Scientist: What surface does this nanobody cover on its target, a DUF1905 domain-containing protein from Erythrobacteraceae?

Colleague: Mostly strands and loops, with hydrophobic side chains among polar and charged ones. Every structure and outcome here is a computed prediction, not a measurement.

Scientist: The target sequence is: MSREVHFTASIETVFIEVGFDPAWFVTLPPAAAAEITAITLASGARRAFGAVKVEARIGGSEWKTQLNAGADTWTLPIKKPVRLAEGLTSGVPLAVSLKVL

The starting nanobody, numbered sequentially rather than by an antibody scheme, is: QVQLVESGGGLVQAGGSLRLSCAASGNILSKSYMGWYRQTPGSQRELVATIKIKSTDYAGNTNYVDSVKGRFTISGDNAKNTVYLQMSSLKPEDTAVYYCNLFRRYGDDEYYYIYWGQGTQVTVSS

Predicted complex (target, then binder):
Amino acid sequence: MSREVHFTASIETVFIEVGFDPAWFVTLPPAAAAEITAITLASGARRAFGAVKVEARIGGSEWKTQLNAGADTWTLPIKKPVRLAEGLTSGVPLAVSLKVL
Amino acid sequence: QVQLVESGGGLVQAGGSLRLSCAASGNILSKSYMGWYRQTPGSQRELVATIKIKSTDYAGNTNYVDSVKGRFTISGDNAKNTVYLQMSSLKPEDTAVYYCNLFRRYGDDEYYYIYWGQGTQVTVSS
């Protein structure tokens, strides 16, 4: 079974606290979210309460992180070094590859 | 994983009040933020109010969007991992889906957890 999922999504930002950068994340589109869910059910590749470890790739950056469960989907946080290295901006379509670990 | 359960949404006339609640289940670490964001179709989620939970610094740990200041009050119950949004003097422009959120930052902003609830509809009729 393939453990890789590929999708395009726009980066979302949410302001949380004065003096700190907004949180940057993507929300997996329905098809990609369903693929992740199917992989985790078939293989048991999850942490307690539904968190899923992945290796994410955007452009030339690869890093290990986890998906967080949300309502009917998964979210992928985008850490600051990747955001800066890839010159990411919110609202622009972004190609993302995930490998479920 | 954290699960967020929202309640308290509904239909209300302009000038009315509603109280939203959001309980977080699971193991919530100290210095997490909980709060409310709202969204209308075609827009990104907009901050409404946040509060730092499991903290003793009460007055310095809340944020509000300007359009709700003086009308909405966020509060928390650290023992229950629950936050409340008291909404008063509601206006039709407050109509939106309200999402509960939990956020925690670590690793000098390199990593964070962000969780969303299902959302609860608030509709303010004129």

Where does the Y112V variant stand relative to that first incumbent?

Colleague: Behind it in predicted binding. Y112, in the binder's CDR3 loop, rests against target A23 and P77 and hydrogen-bonds to the backbone of W24 and I78. Valine gives no reliable pose, perhaps because it is too short to fill that space.

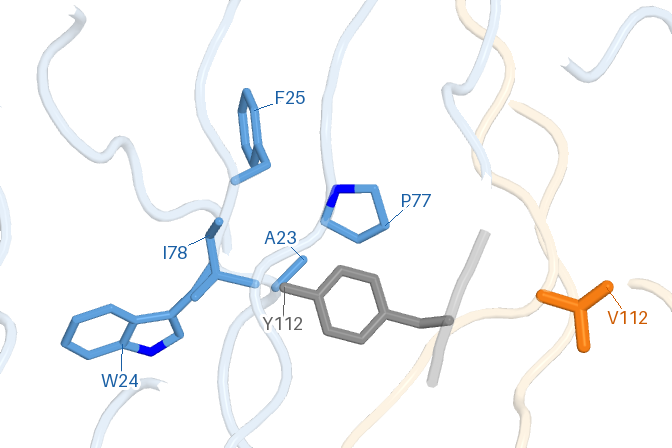
Y112V is shown with the old side chain gray, the new one orange, and target A23, W24, F25, P77 and I78 blue. Each close-up shows one of several predicted models, with close polar atoms joined by dashes; only those that persist from model to model count as bonds in the text.

Scientist: Does F103D with Y112W enhance binding?

Colleague: No, predicted binding falls sharply. Binder F103 lies against target I16 and A23, a greasy spot that probably suits aspartate poorly. But the variant cannot be placed confidently, and either replacement could be responsible.

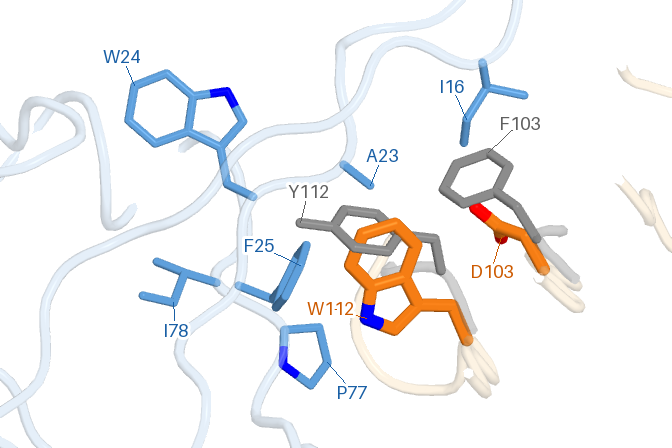
F103D and Y112W appear near target I16, A23, W24 and P77.

Scientist: Tell me plainly whether F103Y helps or harms.

Colleague: It helps predicted binding, and this variant becomes the incumbent. Tyrosine adds a hydroxyl and keeps the ring against target I16 and A23. Those unchanged contacts don't explain the gain.

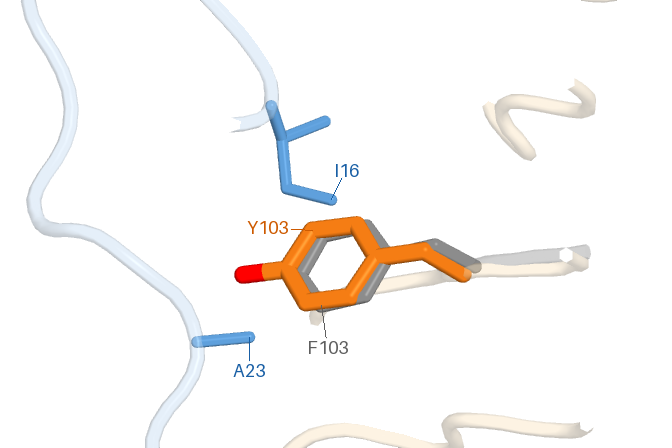
F103Y sits beside target I16 and A23.

Scientist: Does Y112D with Y115R weaken or strengthen the grip?

Colleague: It greatly weakens the modelled grip, leaving no dependable pose. Charges replace two rings, one against target A23 and P77, the other against N68. Losing either ring could matter.

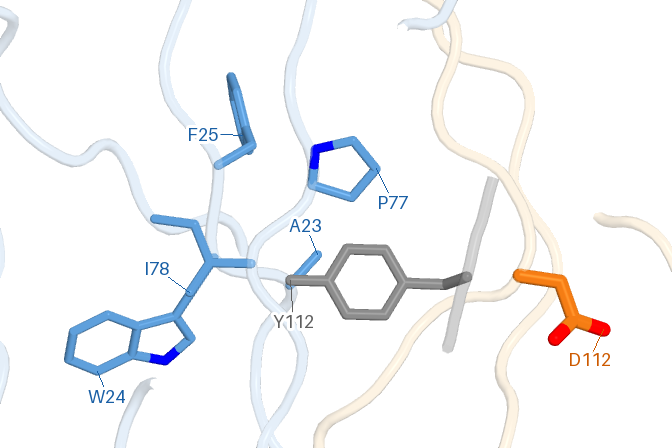
Y112D is overlaid on the earlier design's pose near target A23, W24, P77 and I78.

Scientist: Does Y103P reduce affinity?

Colleague: Yes, predicted affinity decreases. Proline keeps target I16 but loses A23. Binder Y112 also gives up target P77 and its bond to W24, though new contacts form elsewhere. Proline's constrained backbone may reshape the loop.

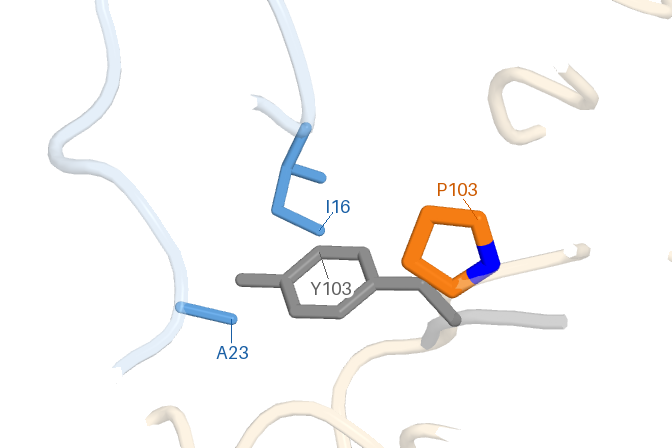
Y103P is drawn with target I16 and A23.

Scientist: Where does Y113M stand against the incumbent?

Colleague: About level in predicted binding, so it isn't kept. Binder Y113 only grazes target Q66 and N68, and methionine grazes N68, so there is probably little to lose.

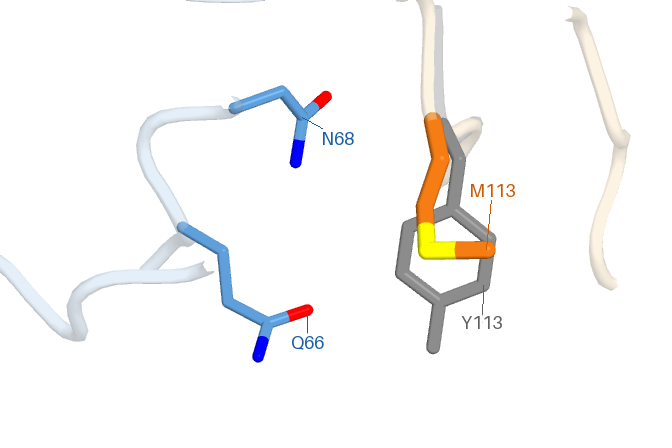
Y113M appears beside target Q66 and N68.

Scientist: Does Y113F with Y115V enhance binding?

Colleague: No, it reduces predicted binding. Binder F113 reaches target F49, but V115 gives up the tyrosine's packing against target N68 and merely brushes A69. Binder Q1 and L47 also lose target F49 and F15, respectively. The replacements' effects can't be separated.

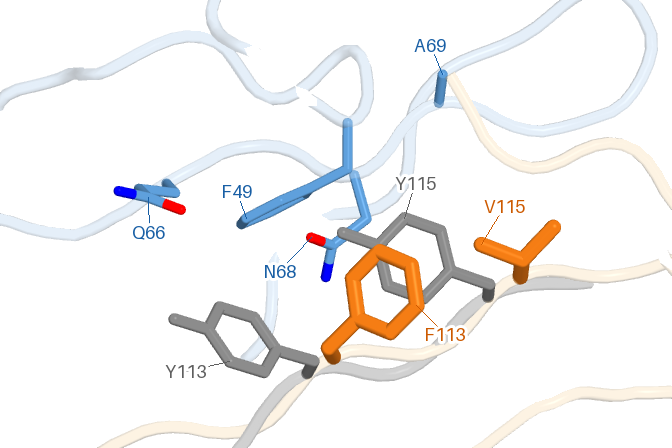
Y113F and Y115V are shown with target F49, Q66, N68 and A69.

Scientist: Does Y103R with Y112W help or harm?

Colleague: It harms predicted binding badly, and no trustworthy pose emerges. Both original tyrosines touch target A23. Tryptophan may be too bulky there, but it never appears alone, so arginine could share the blame.

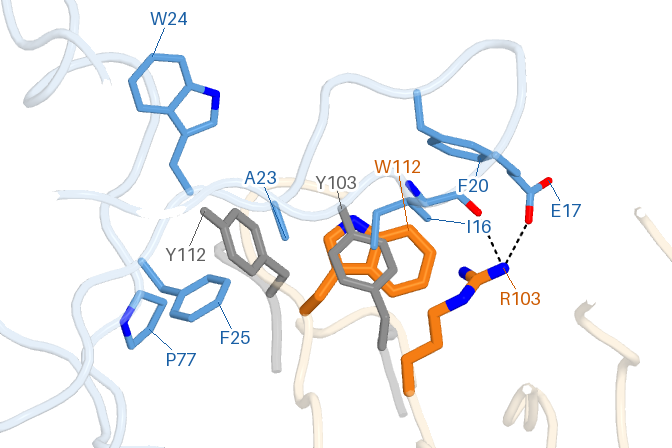
Y103R and Y112W appear near target I16, F20, A23 and P77.

Scientist: What does R105K with D109E do to the grip?

Colleague: It weakens the predicted grip. Binder R105 forms a salt bridge with target E17 and leans on F20, while lysine holds no steady contact, suggesting that charge alone isn't enough. Binder position 109 just trades a glancing touch of target F20 for one of K80, though it may contribute.

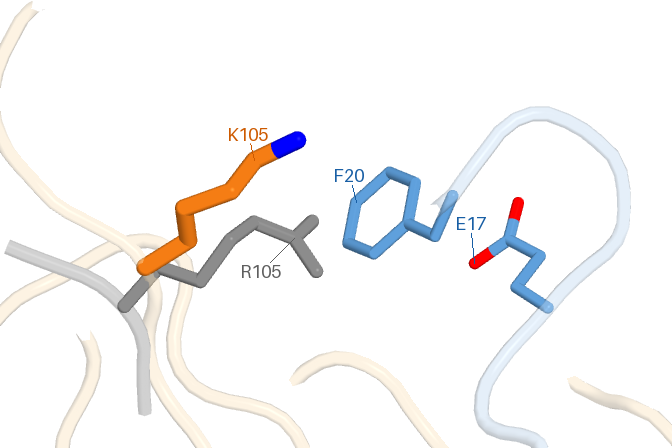
R105K is drawn with target E17 and F20.

Scientist: Does Y115H reduce affinity?

Colleague: Yes, computed affinity drops steeply. Histidine hydrogen-bonds to the backbone of target A69 but loses the packing against N68, and binder Q1 and Q118 lose target F49 and A71. One new bond apparently cannot substitute for the larger ring.

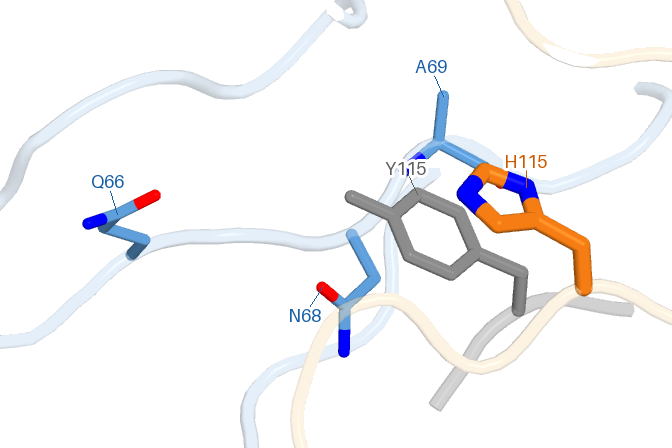
Y115H sits near target Q66, N68 and A69.

Scientist: Where does the variant with Y111L and I114V stand?

Colleague: Far behind the incumbent in the predictions, with no convincing pose. Binder Y111 touches and hydrogen-bonds to target K79, while binder I114 meets target F25 and bonds through its backbone to N68. Shortening the isoleucine may loosen that fit, but neither replacement is isolated.

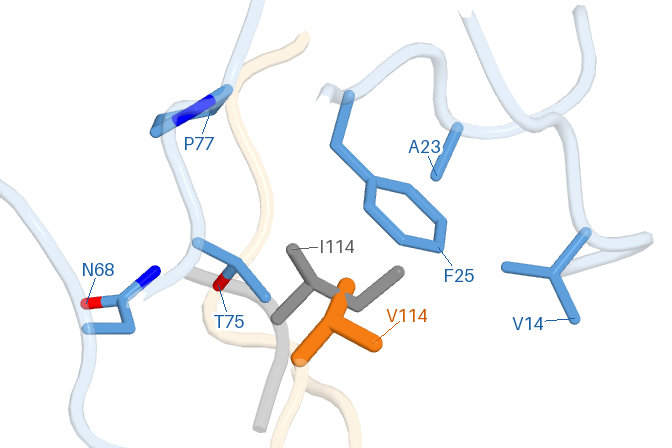
I114V is shown among target V14, F25, N68 and T75.

Scientist: Does Y103K enhance binding?

Colleague: No, predicted binding is essentially unaltered, and tyrosine stays. Lysine lies along target V14 and I16 and hydrogen-bonds to the backbone of F15. That may offset losses elsewhere, including binder Y112's contacts with target W24 and P77. A long carbon chain can apparently stand in for this ring.

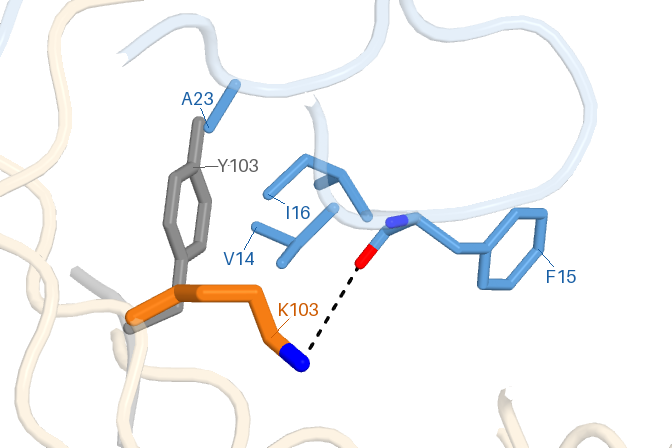
Y103K appears with target V14, F15, I16 and A23.

Scientist: Does Y111D help or harm?

Colleague: It helps predicted binding greatly, joining F103Y in the new incumbent. Yet aspartate scarcely reaches target K79, which tyrosine both touched and bonded to. Elsewhere, binder Q1 gains target A51, binder Y33 gains target F20, and the hydrogen bond to target E17 passes from binder Y33 to N63. A negative charge near the lysine may help, or removing the ring may let the binder settle differently.

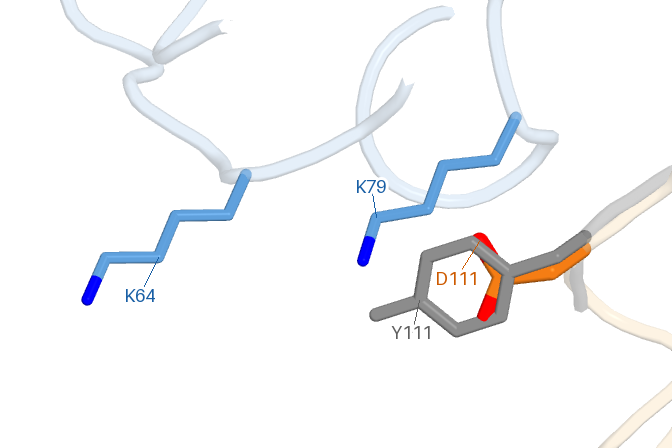
Y111D is drawn beside target K64 and K79.

Scientist: Does D111Q with Y112F weaken or strengthen the grip?

Colleague: It strengthens the modelled grip, and both are carried forward. Glutamine rests against target K79. Phenylalanine keeps target A23 and P77, loses the bonds to W24 and I78, and bonds through its backbone to Q66. Binder V2 and L29 gain target F49, and binder Y106 bonds to target Q66, while a few other contacts go. Neither replacement earns sole credit, but the acid and the hydroxyl both seem dispensable.

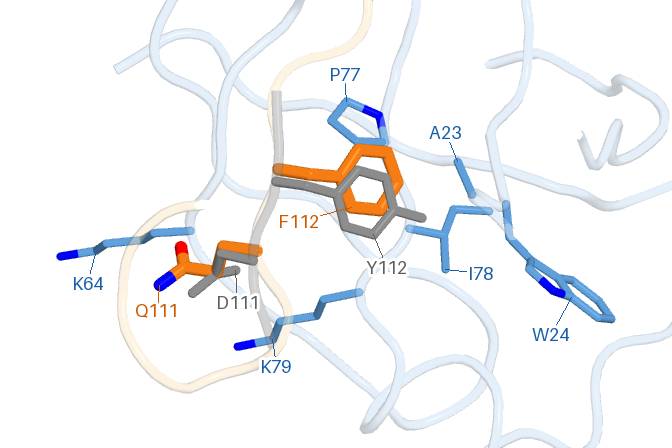
D111Q and Y112F appear near target A23, W24, P77 and K79.

Scientist: Does Y113W with Y115R reduce affinity?

Colleague: Yes, expected affinity falls a long way. In this incumbent, binder Y113 lies against target Q66 and N68, and tryptophan keeps only N68. Arginine retains the tyrosine's bond to the backbone of target F49 and adds one to A69, but packs against A69 instead of F49 and N68. Binder V2 loses target F49 too, so a looser hold on that loop is a plausible cause.

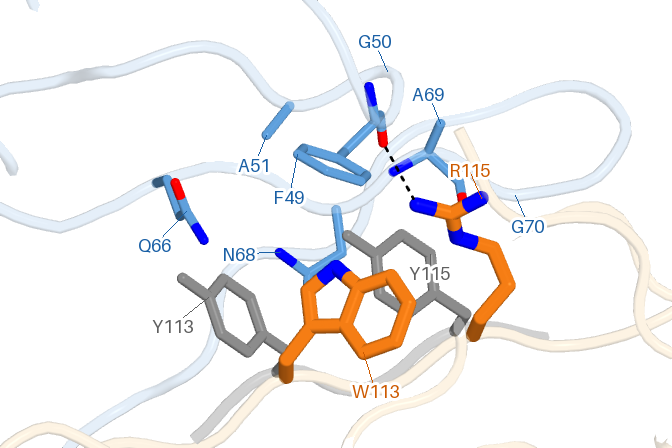
Y113W and Y115R are shown with target F49, Q66, N68 and A69.

Scientist: Where does I28M with R105W stand?

Colleague: Far behind the incumbent in predicted binding. Binder I28, in CDR1, skims target F49, and binder R105 leans on target F20. Neither new side chain finds a lasting contact, and binder V2 and L29 come away from target F49. Either replacement could drive the loss.

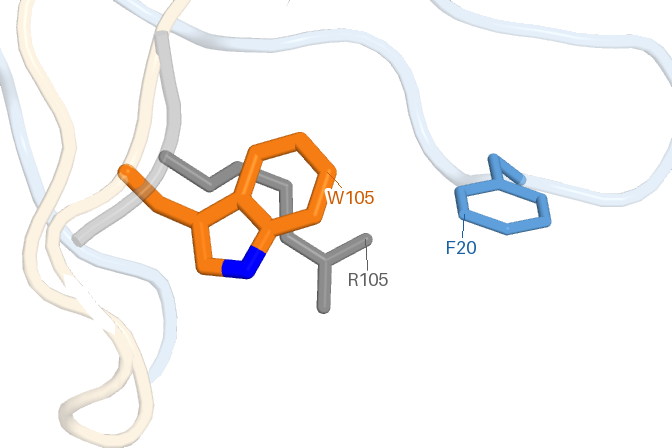
R105W sits beside target F20.

Scientist: Does Y113F with I114A enhance binding?

Colleague: No, it greatly reduces predicted binding. Phenylalanine loses the packing against target Q66 and N68, and alanine loses target F25 and the backbone bond to N68. Each only brushes N68. Alanine could still make that bond chemically, so the larger side chain may help hold the backbone in place, although the neighboring replacement clouds that reading.

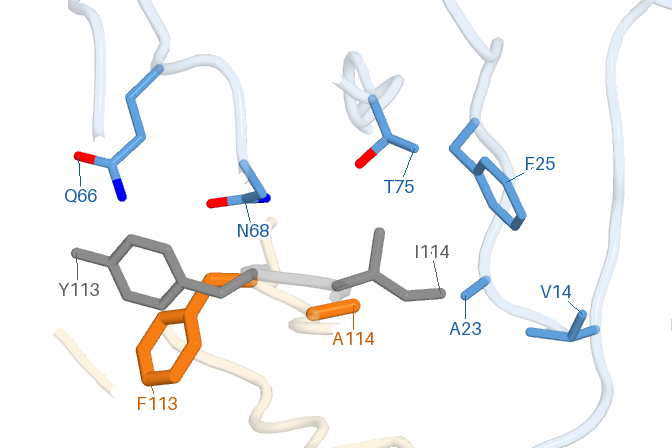
Y113F and I114A appear among target V14, F25, Q66 and N68.

Scientist: Which design is best overall?

Colleague: The one carrying F103Y, Y111Q and Y112F relative to the start. It is predicted to bind far better, with a confidently modelled interface. Its sequence is: QVQLVESGGGLVQAGGSLRLSCAASGNILSKSYMGWYRQTPGSQRELVATIKIKSTDYAGNTNYVDSVKGRFTISGDNAKNTVYLQMSSLKPEDTAVYYCNLYRRYGDDEQFYIYWGQGTQVTVSS

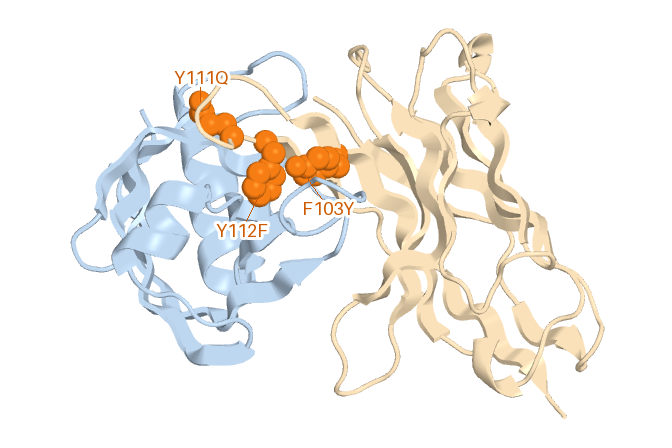
The final complex is shown with the target pale blue, the binder pale orange, and side chains that differ from the start as orange spheres.

Scientist: So what does this target want from a binder?

Colleague: The predictions favor hydrophobic packing from CDR3. At binder 103, that means tyrosine against target I16, F20 and A23, with lysine about as good in an earlier design. Binder 112 suits a six-membered aromatic ring over target A23 and P77. They also favor keeping binder I114 on target F25, binder Y115 on target F49 and N68, and binder R105 on target F20. Binder 111 does well with aspartate or glutamine near target K79, the latter seen only alongside binder F112. The binder's framework residues Y37, L47 and W116 cover target V14 and F15, though no variant tests them.

On the binder, the predictions disfavor proline at 103, valine at 112 and histidine at 115. With less certainty, since the replacements come in pairs, they also argue against tryptophan or aspartate at 112, a smaller residue at 114, and valine or arginine at 115.